Biochemist: One residue stands out at this site, a loop glutamate on the target that draws several binder side chains at once. The target is annotated as a histidine kinase from the DPANN group, and the sequence may be only one domain of it. The binder is a 65-residue minibinder.

Target: MADAYKVGDIMVRDVLTVEPHTKLLDCAKKMAEKKVGCLVIVIDDQVKGMLTEQDLARKVVAQEIDAASTPVSEIMSVSITTIEPERDIRDAIQLMGANEIKHLPVLVEGKLAGIITFKDIIKIEPALIELLSFKSAN

Starting binder: MSEETKKRIGKVLQPGGITEVNRENRAEAEKEVHAIVKEEKPELSDETIKLYFTLAYLYILFILN

This is the structural model for those sequences.
Amino acid sequence: MADAYKVGDIMVRDVLTVEPHTKLLDCAKKMAEKKVGCLVIVIDDQVKGMLTEQDLARKVVAQEIDAASTPVSEIMSVSITTIEPERDIRDAIQLMGANEIKHLPVLVEGKLAGIITFKDIIKIEPALIELLSFKSAN
Amino acid sequence: MSEETKKRIGKVLQPGGITEVNRENRAEAEKEVHAIVKEEKPELSDETIKLYFTLAYLYILFILN
């Protein structure tokens, strides 16, 4: 199994970040421009929350919230699960499974250093793809 | 793992060819997959089987759905 990879080997270092006062509409525009499905809310590189494209659909558009006037701090997820770059990717997978999340901010000494996603894990490790050969294999 | 075991696991995770594993049935699905894998590969640790189930669950949750 993928015991050779650490979180730091596959994390994305260029993380889209915003501050808590940033309006939801601007957050959506930044996600679209950067072609990413999430952003991290920070103050001085300290993670304060996260926002995903799914949050925009479910918590903003579906709830008819005015994205132009509403700061991200009102909608963002504040209970953030994080991981360190020296941890094994198996630890990342277990955290994702336990919390049913696909994005983990990566911290170094309490400061945002990157983000690791489930999609990036499965792209990098072909053996993990082989493990997923169940019903769709037959 | 054998093709028969893969089929058995698939039936637990996607019965009827539609994605059926979800938050409500996750614990029972994990128990069933654990038993199926342990039957063919009794040498695997519970931790390893849990990792396998977790990967399959997340793949269904985030990639197939």

Structural biologist: That glutamate is target E100. In the starting design, binder R23 and R26 form salt bridges with it, and binder Y57 hydrogen-bonds to it. Nearby, binder L51, T54 and L55 pack on target I93, while binder L58, Y59 and I63 pack around target F118. Every structure and every binding outcome we discuss is a computer prediction, not a measurement.

Biochemist: The first design carries R26->K/E47->L/I60->V. Binder R26 pairs with target E100 and hydrogen-bonds to the backbone of target G97. Binder E47 only grazes target Q94, and binder I60 packs on target F134. What happens?

Structural biologist: It underperforms the starting design in silico, so the start stays the reference. The model finds no reliable placement for this binder, so its new contacts can't be read. Lysine keeps the positive charge but has fewer hydrogen-bonding groups than arginine, which may matter at R26. The three edits can't be separated.

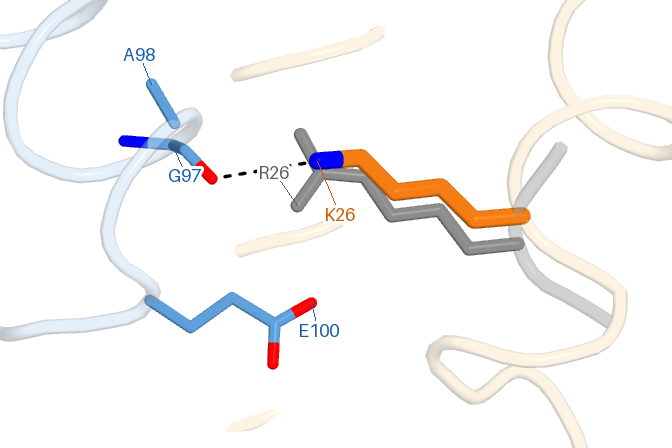
Close-up of R26->K, old side chain gray and new one orange, with target G97, A98 and E100 in blue. Throughout, dashed lines are the polar contacts of just the one model drawn; the text counts only contacts that most of the models share.

Biochemist: Next, K6->R/R26->P/E47->Y/Y59->F. Binder K6 sits lightly against target S133, F134 and K135, R26 and E47 are as before, and binder Y59 packs on target F118 and L132. How does this set do?

Structural biologist: Computed binding goes down by a wide margin, and the reference is unchanged. Again the predicted pose can't be trusted. Proline removes the arginine's charge and fits poorly inside a helix, so R26->P is a plausible culprit, though three other edits share the blame.

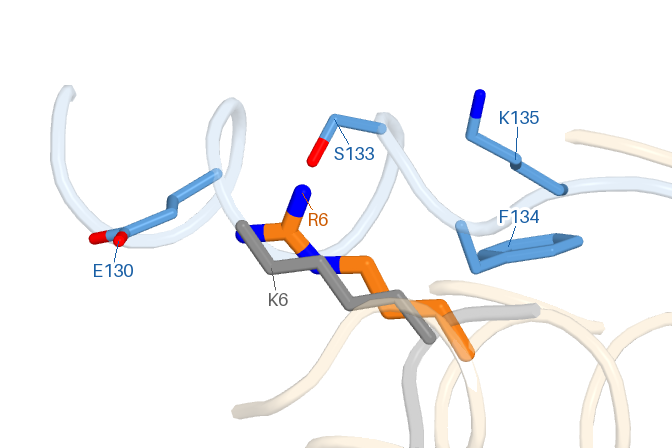
Close-up of K6->R with target E130, S133, F134 and K135.

Biochemist: Then a smaller set, R26->K/F62->Y. Binder F62 packs on target E100, I101 and K102. Does a tyrosine there still serve?

Structural biologist: This design is predicted to bind more weakly than the reference, which stays put. No dependable pose emerges. The added hydroxyl makes position 62 more polar, and lysine replaces arginine at 26 once more. Either could contribute.

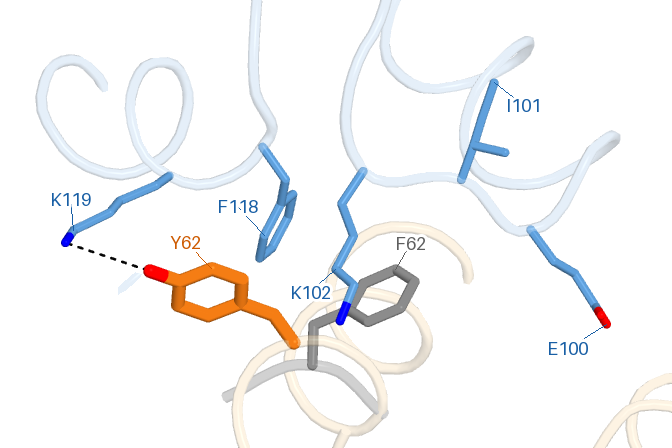
Close-up of F62->Y with target E100, I101, K102, F118 and K119.

Biochemist: What about Y52->H/F62->L? Binder Y52 packs on target L131 and hydrogen-bonds to its backbone, and F62 has the contacts just described.

Structural biologist: By the score it is inferior, and the starting design remains the reference. The binder's placement is uncertain here too. Both edits shrink an aromatic side chain, which may cost contact area, but the pair doesn't tell us which loss counts more.

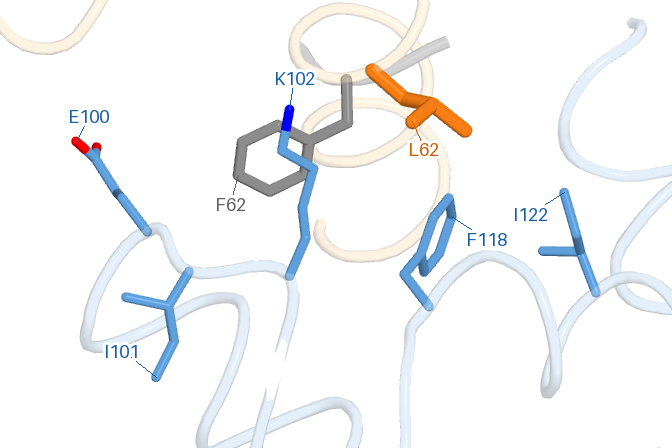
Close-up of F62->L with target E100, I101, K102, F118 and I122.

Biochemist: Now E28->K/K50->Q/L51->Y. Binder E28 has no steady target contact, binder K50 only brushes target Q94, and binder L51 packs on target R90, I93 and Q94.

Structural biologist: This one outperforms the starting design in silico and becomes the reference. Binder Y51 keeps R90 and I93, leaves Q94, and gains packing on and a hydrogen bond to target E125. K28 still touches nothing and Q50 still only brushes Q94. Elsewhere, binder K6 now packs on target F134 and Y52 on target A127, while L55 trades target L128 for E125. The tyrosine hydroxyl plausibly helps, since leucine can't make that hydrogen bond, but the edits arrive together.

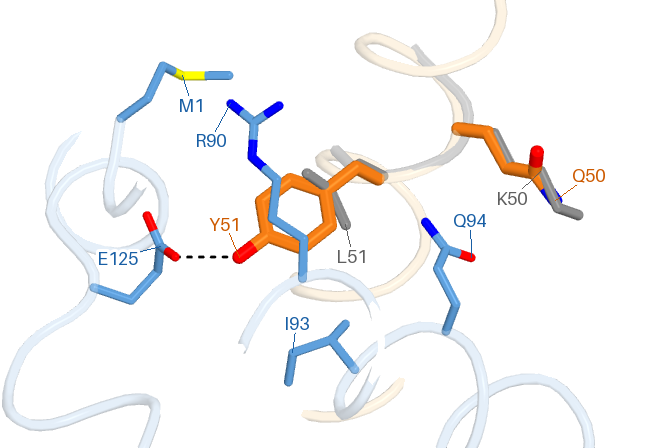
Close-up of L51->Y and K50->Q with target M1, R90, I93, Q94 and E125.

Biochemist: On that reference, consider V12->I/Q14->V/Y51->L. Binder V12 has no steady contact, Q14 lies loosely near target N138, and Y51 holds R90, I93 and E125.

Structural biologist: The prediction is weaker binding, so the reference keeps Y51. Leucine still packs on R90 and I93 but loses E125. V14 now packs on target F134, I12 touches nothing, and binder K11 gains target A137. Binder L55 swaps target L131 for L128, and Y59 loses L128. The missing hydroxyl explains the lost hydrogen bond; whether it explains the outcome stays open.

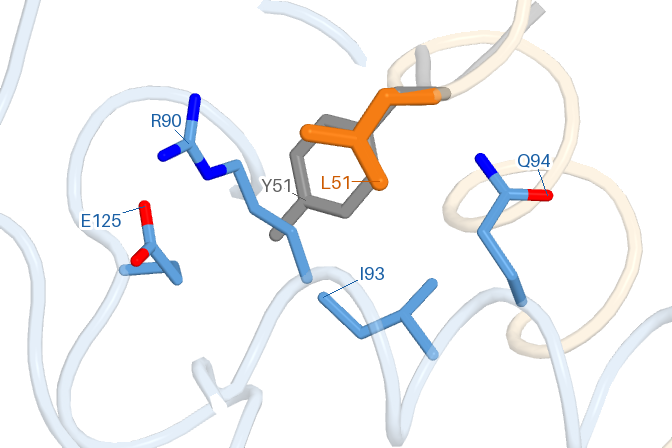
Close-up of Y51->L with target R90, I93, Q94 and E125.

Biochemist: Next comes E3->F/R26->H/Y59->L/L61->E. Binder E3 has no steady contact and R26 still bridges to E100. Y59 packs on target F118, I122, L128 and L132, and binder L61 packs on E100.

Structural biologist: It scores as far inferior, and the reference holds. The model commits to no clear pose. One likely problem is charge: L61->E sets a second acid beside target E100, and the two should repel. The other three edits may add to the damage.

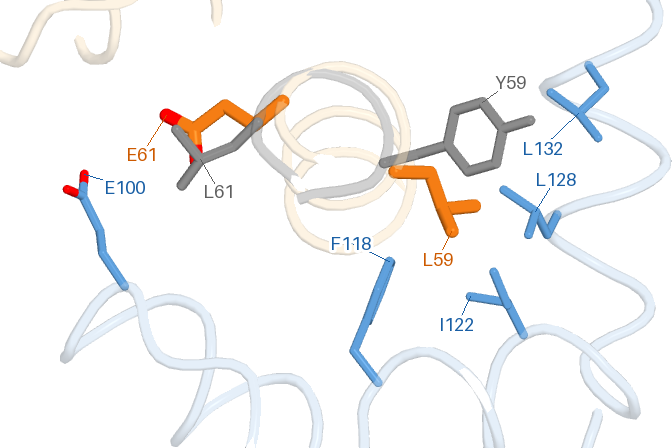
Close-up of Y59->L and L61->E, the variant laid onto the earlier design's pose, with target E100, F118, I122, L128 and L132.

Biochemist: P15->A/K41->L is curious, because neither binder residue has a steady target contact. Can it matter?

Structural biologist: It does: computed binding goes up, and this becomes the reference. The new residues don't touch the target either, but the whole pose shifts. Binder K6 leaves target F134 and forms salt bridges with target D3 and E125, a sensible match of opposite charges. L55 gains F118, while binder I9 loses F134 and Y52 loses A127. Why these two edits move the binder isn't visible in the contacts.

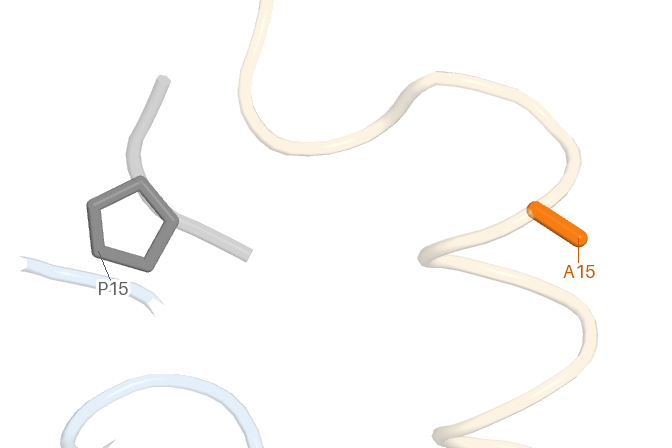
Close-up of P15->A, the old binder laid onto the new pose, with no target residue close enough to be drawn.

Biochemist: From there, K11->Y/E47->M/L64->N. Binder K11 packs on target L131, E47 lies near target R90, and L64 lightly meets target L132.

Structural biologist: The design falls short of the reference in silico, so nothing is carried forward. Y11 still packs on L131, M47 now packs on R90, and N64 stays at a light touch. K6 gains target M1 but loses its salt bridge with D3, and L55 gains I122. Trading E47's negative charge for a neutral side chain near the positive R90 may cost something, despite the added packing.

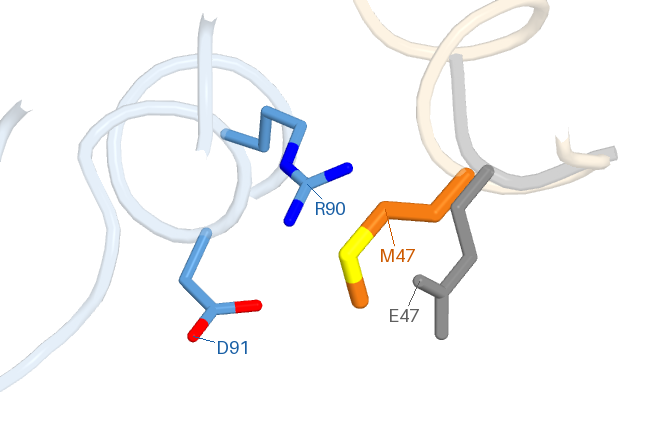
Close-up of E47->M with target R90 and D91.

Biochemist: Here Y51->L returns, in Q14->V/V33->I/I36->L/Y51->L. Q14 now hydrogen-bonds to the backbone of target L131, and binder V33 and I36 touch nothing. Y51 packs on R90 and I93 and hydrogen-bonds to E125.

Structural biologist: This time the set is predicted to strengthen binding, and it becomes the reference. L51 keeps R90 and I93 without the hydrogen bond, V14 only grazes L132, and I33 and L36 remain away from the target. The K6 salt bridge with D3 is lost too. The contacts listed don't explain the gain. They do suggest that leucine at 51 is workable, and that its effect depends on the surrounding design.

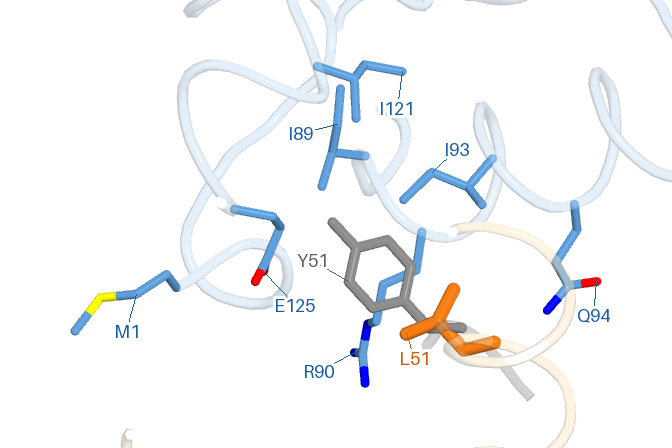
Close-up of Y51->L with target M1, I89, R90, I93, Q94, I121 and E125.

Biochemist: What of Y59->H/F62->M/I63->V? Y59 packs on target F118, I122, I129 and L132, F62 on E100, I101 and K102, and binder I63 on F118 and I122.

Structural biologist: Computed binding drops steeply, and the reference stands. H59 loses I122, M62 keeps K102 and picks up F118 but gives up E100 and I101, and V63 has no steady contact. L61 also lets go of E100. Valine is smaller than isoleucine, which fits the loss at 63, though all three edits thin out the packing.

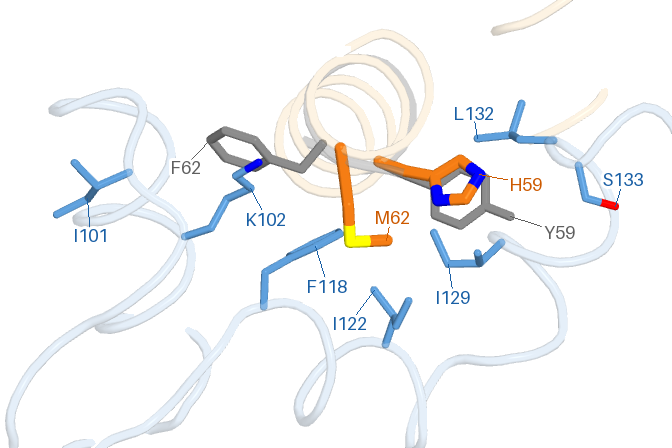
Close-up of Y59->H and F62->M with target I101, K102, F118, I122, I129, L132 and S133.

Biochemist: Next, Q50->Y/L51->R/L55->K. Q50 brushes Q94, L51 packs on R90 and I93, and L55 packs on I93 and L128.

Structural biologist: It is predicted to bind much more weakly, leaving the reference in place. No trustworthy pose results. Two positive charges enter a largely nonpolar patch, and R51 would also face the like charge of target R90. That is the probable trouble, without saying which edit weighs most.

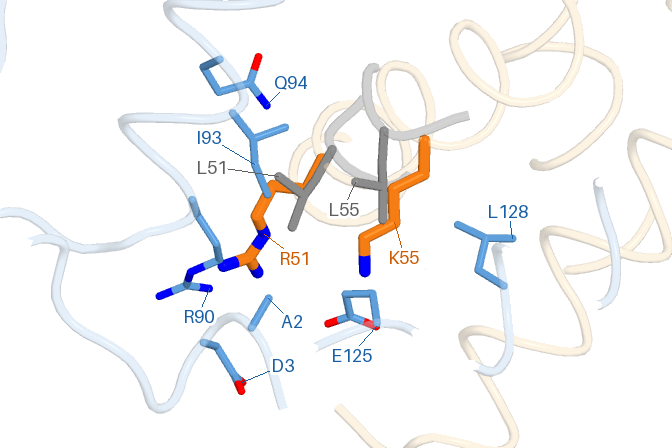
Close-up of L55->K and L51->R, the variant laid onto the earlier design's pose, with target A2, D3, R90, I93, Q94, E125 and L128.

Biochemist: And K11->N/R26->M/Y52->Q/A56->E? K11 packs on L131, R26 serves E100 and the G97 backbone, Y52 packs on L128, and binder A56 packs on L132.

Structural biologist: The score puts it far below the reference, which is kept. The modelled complex is too uncertain to give contacts. Methionine can't supply the charge that meets E100, and E56 would bring a charge to a leucine. Both are reasonable suspects in a set of four.

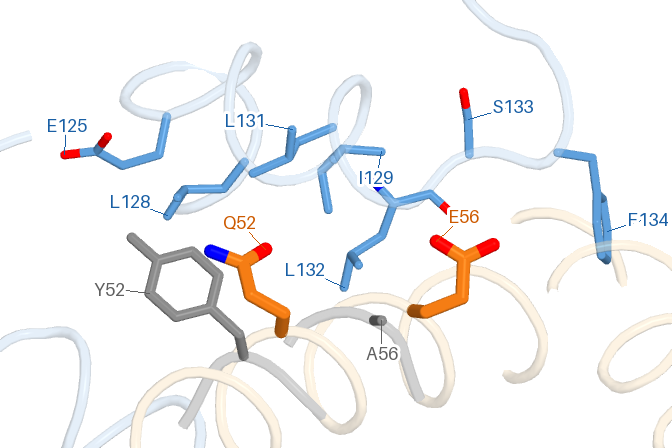
Close-up of Y52->Q and A56->E with target E125, L128, I129, L131, L132, S133 and F134.

Biochemist: K7->P/R26->H/Y57->R interests me. Binder K7 lightly touches L131, R26 is unchanged, and Y57 packs on and hydrogen-bonds to E100. An arginine at 57 might pair with that acid.

Structural biologist: Even so, the design underperforms badly in silico, and the reference remains. There is no firm pose to show whether R57 ever meets E100. Opposite charge alone evidently doesn't rescue this set. Proline in the first helix and the loss of R26 may both hurt.

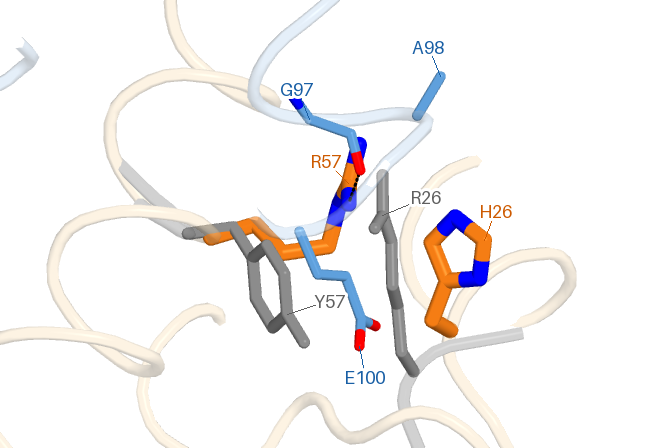
Close-up of Y57->R and R26->H with target G97, A98 and E100.

Biochemist: Now Y52->R/L58->D. Y52 packs on L128, and L58 packs on target M96, G97 and F118.

Structural biologist: Predicted binding weakens greatly, so the reference doesn't move. The binder isn't placed with confidence. An aspartate would bring charge to M96 and F118, where a nonpolar side chain suits better, and R52 likewise puts a charge against L128.

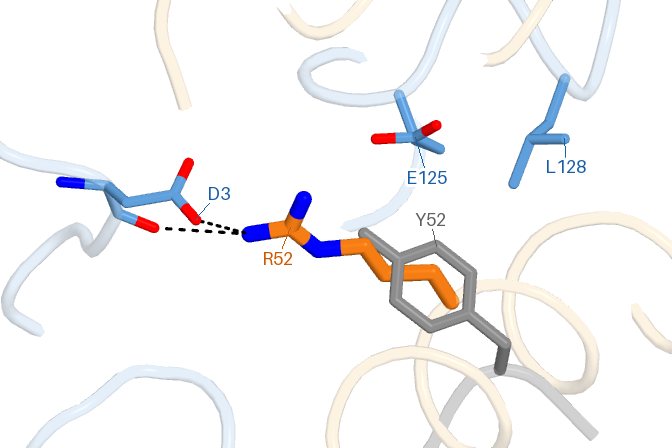
Close-up of Y52->R with target D3, E125 and L128.

Biochemist: Another set of four is R26->L/L51->F/L55->K/F62->I. These touch the E100 and G97 contacts, the R90 and I93 packing, the I93 and L128 packing, and the E100 to K102 stretch, in that order.

Structural biologist: Far inferior by the score; the reference is retained. Once more the model gives no settled pose. R26->L removes a charge that E100 uses, and L55->K adds one where the neighbors are nonpolar. With so much changed, L51->F can't be judged.

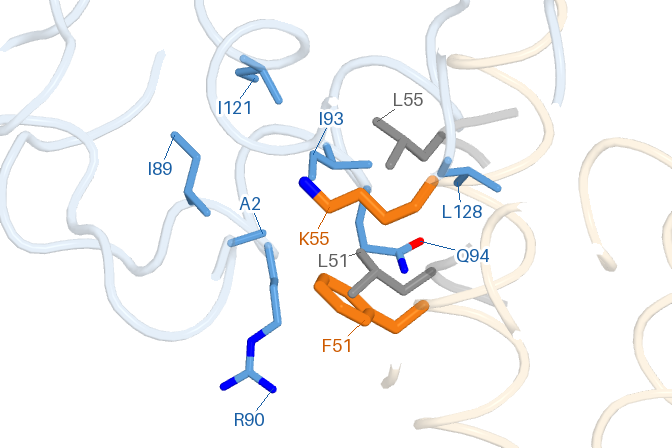
Close-up of L55->K and L51->F, the variant laid onto the earlier design's pose, with target A2, I89, R90, I93, Q94, I121 and L128.

Biochemist: Consider E3->R/K28->E/L64->A. E3 sits loosely near target M1 and A127, K28 touches nothing, and L64 packs on F134.

Structural biologist: The prediction is tighter binding, and this set becomes the reference. R3 packs on A127 and forms a salt bridge with target E130, a favorable pairing that the old glutamate couldn't offer. Y59 also gains target S133. E28 still has no contact, and A64 gives up F134, a loss the design evidently tolerates.

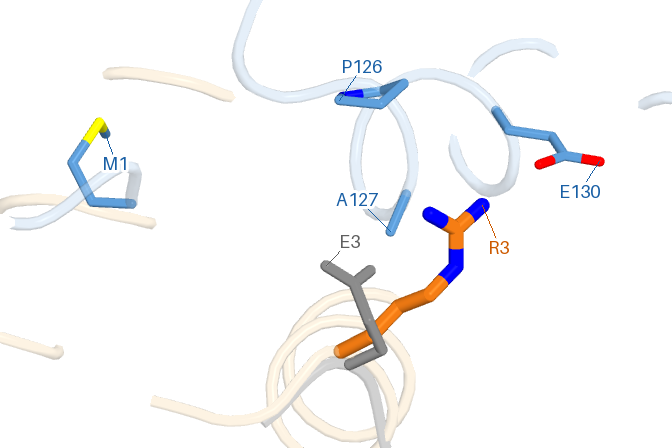
Close-up of E3->R with target M1, P126, A127 and E130.

Biochemist: Then G10->D/L55->I. Binder G10 lies close to target L128, L131 and L132, and L55 packs on F118 and L128. Leucine to isoleucine looks mild.

Structural biologist: The pair is nonetheless predicted to bind far more weakly, and the reference is untouched. The pose shifts. D10 packs on L131, and I55 trades F118 for I93. K6 swaps its salt bridge with E125 for a hydrogen bond to the backbone of E130, and T54 gains a hydrogen bond to Q94. K11 loses L131, and R23 no longer packs on E100. An acid among leucines is a likely burden, but L55->I isn't cleared.

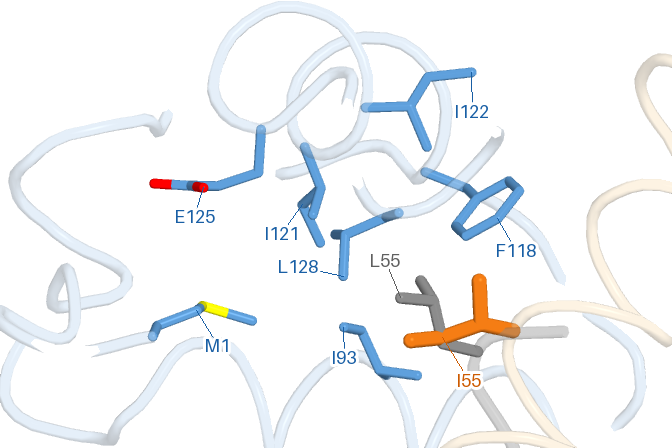
Close-up of L55->I with target M1, I93, F118, I121, I122, E125 and L128.

Biochemist: And I18->D/Y52->N/Y57->R/L58->I? Binder I18 only skims L132, Y52 packs on L128, Y57 holds E100, and L58 packs on M96, G97 and F118.

Structural biologist: Computed binding falls sharply, and the reference stays. No pose can be relied on. N52 is smaller and more polar than tyrosine beside L128, and D18 adds a charge near L132. Those are fair suspects, but the set doesn't isolate them.

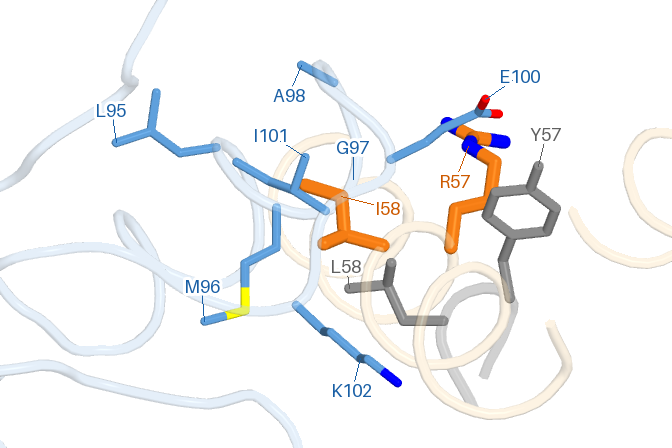
Close-up of L58->I and Y57->R, the variant laid onto the earlier design's pose, with target L95, M96, G97, A98, E100, I101 and K102.

Biochemist: So which design finishes on top?

Structural biologist: The one that brought in E3->R/K28->E/L64->A, on top of the earlier gains. It is predicted to bind far more tightly than the starting design, with a confident modelled interface.

Final binder: MSRETKKRIGKVLVAGGITEVNRENRAEAEKEIHALVKEELPELSDETIQLYFTLAYLYILFIAN

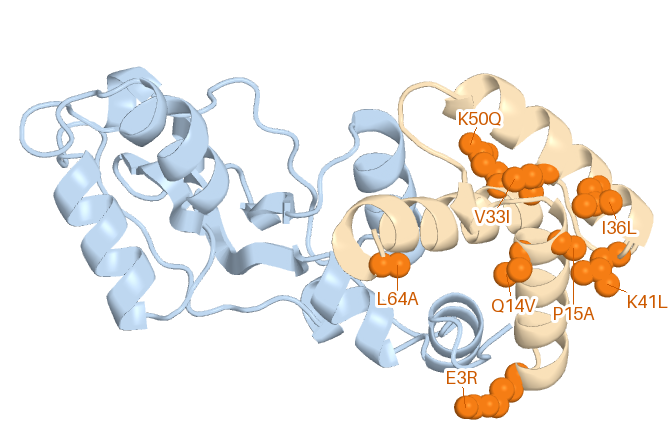
The whole final complex, target pale blue and binder pale orange, with the side chains that differ from the start as orange spheres.

Biochemist: What, then, does this target want from a binder?

Structural biologist: The predictions favor three things. First, serve target E100: keep arginines at binder 23 and 26 and a tyrosine at 57. Every replacement tried at 26, even lysine, sits in a losing design, and so does arginine at 57. Keep acids away from E100, as L61->E warns.

Second, fill the nonpolar surface around target I93, F118 and L128. Leucine suits binder 55 and 58, isoleucine 63, and aromatics 52, 59 and 62. Charged or smaller polar replacements there appear only in losing designs, as do some mild swaps, such as Y59->F and L58->I. Position 51 is more flexible: both leucine and tyrosine appear in winning designs.

Third, place positive charge near the target's other acids, with R3 at E130 and K6 at E125.

Biochemist: How firm is all that?

Structural biologist: Every design changes at least two residues, so no single edit is proven to help or harm. The case is strongest where different replacements at one position keep losing, as at 26, 52, 59 and 62. Residues that never touch the target can also matter, as P15->A/K41->L suggests. Whether any of these designs really binds is unknown.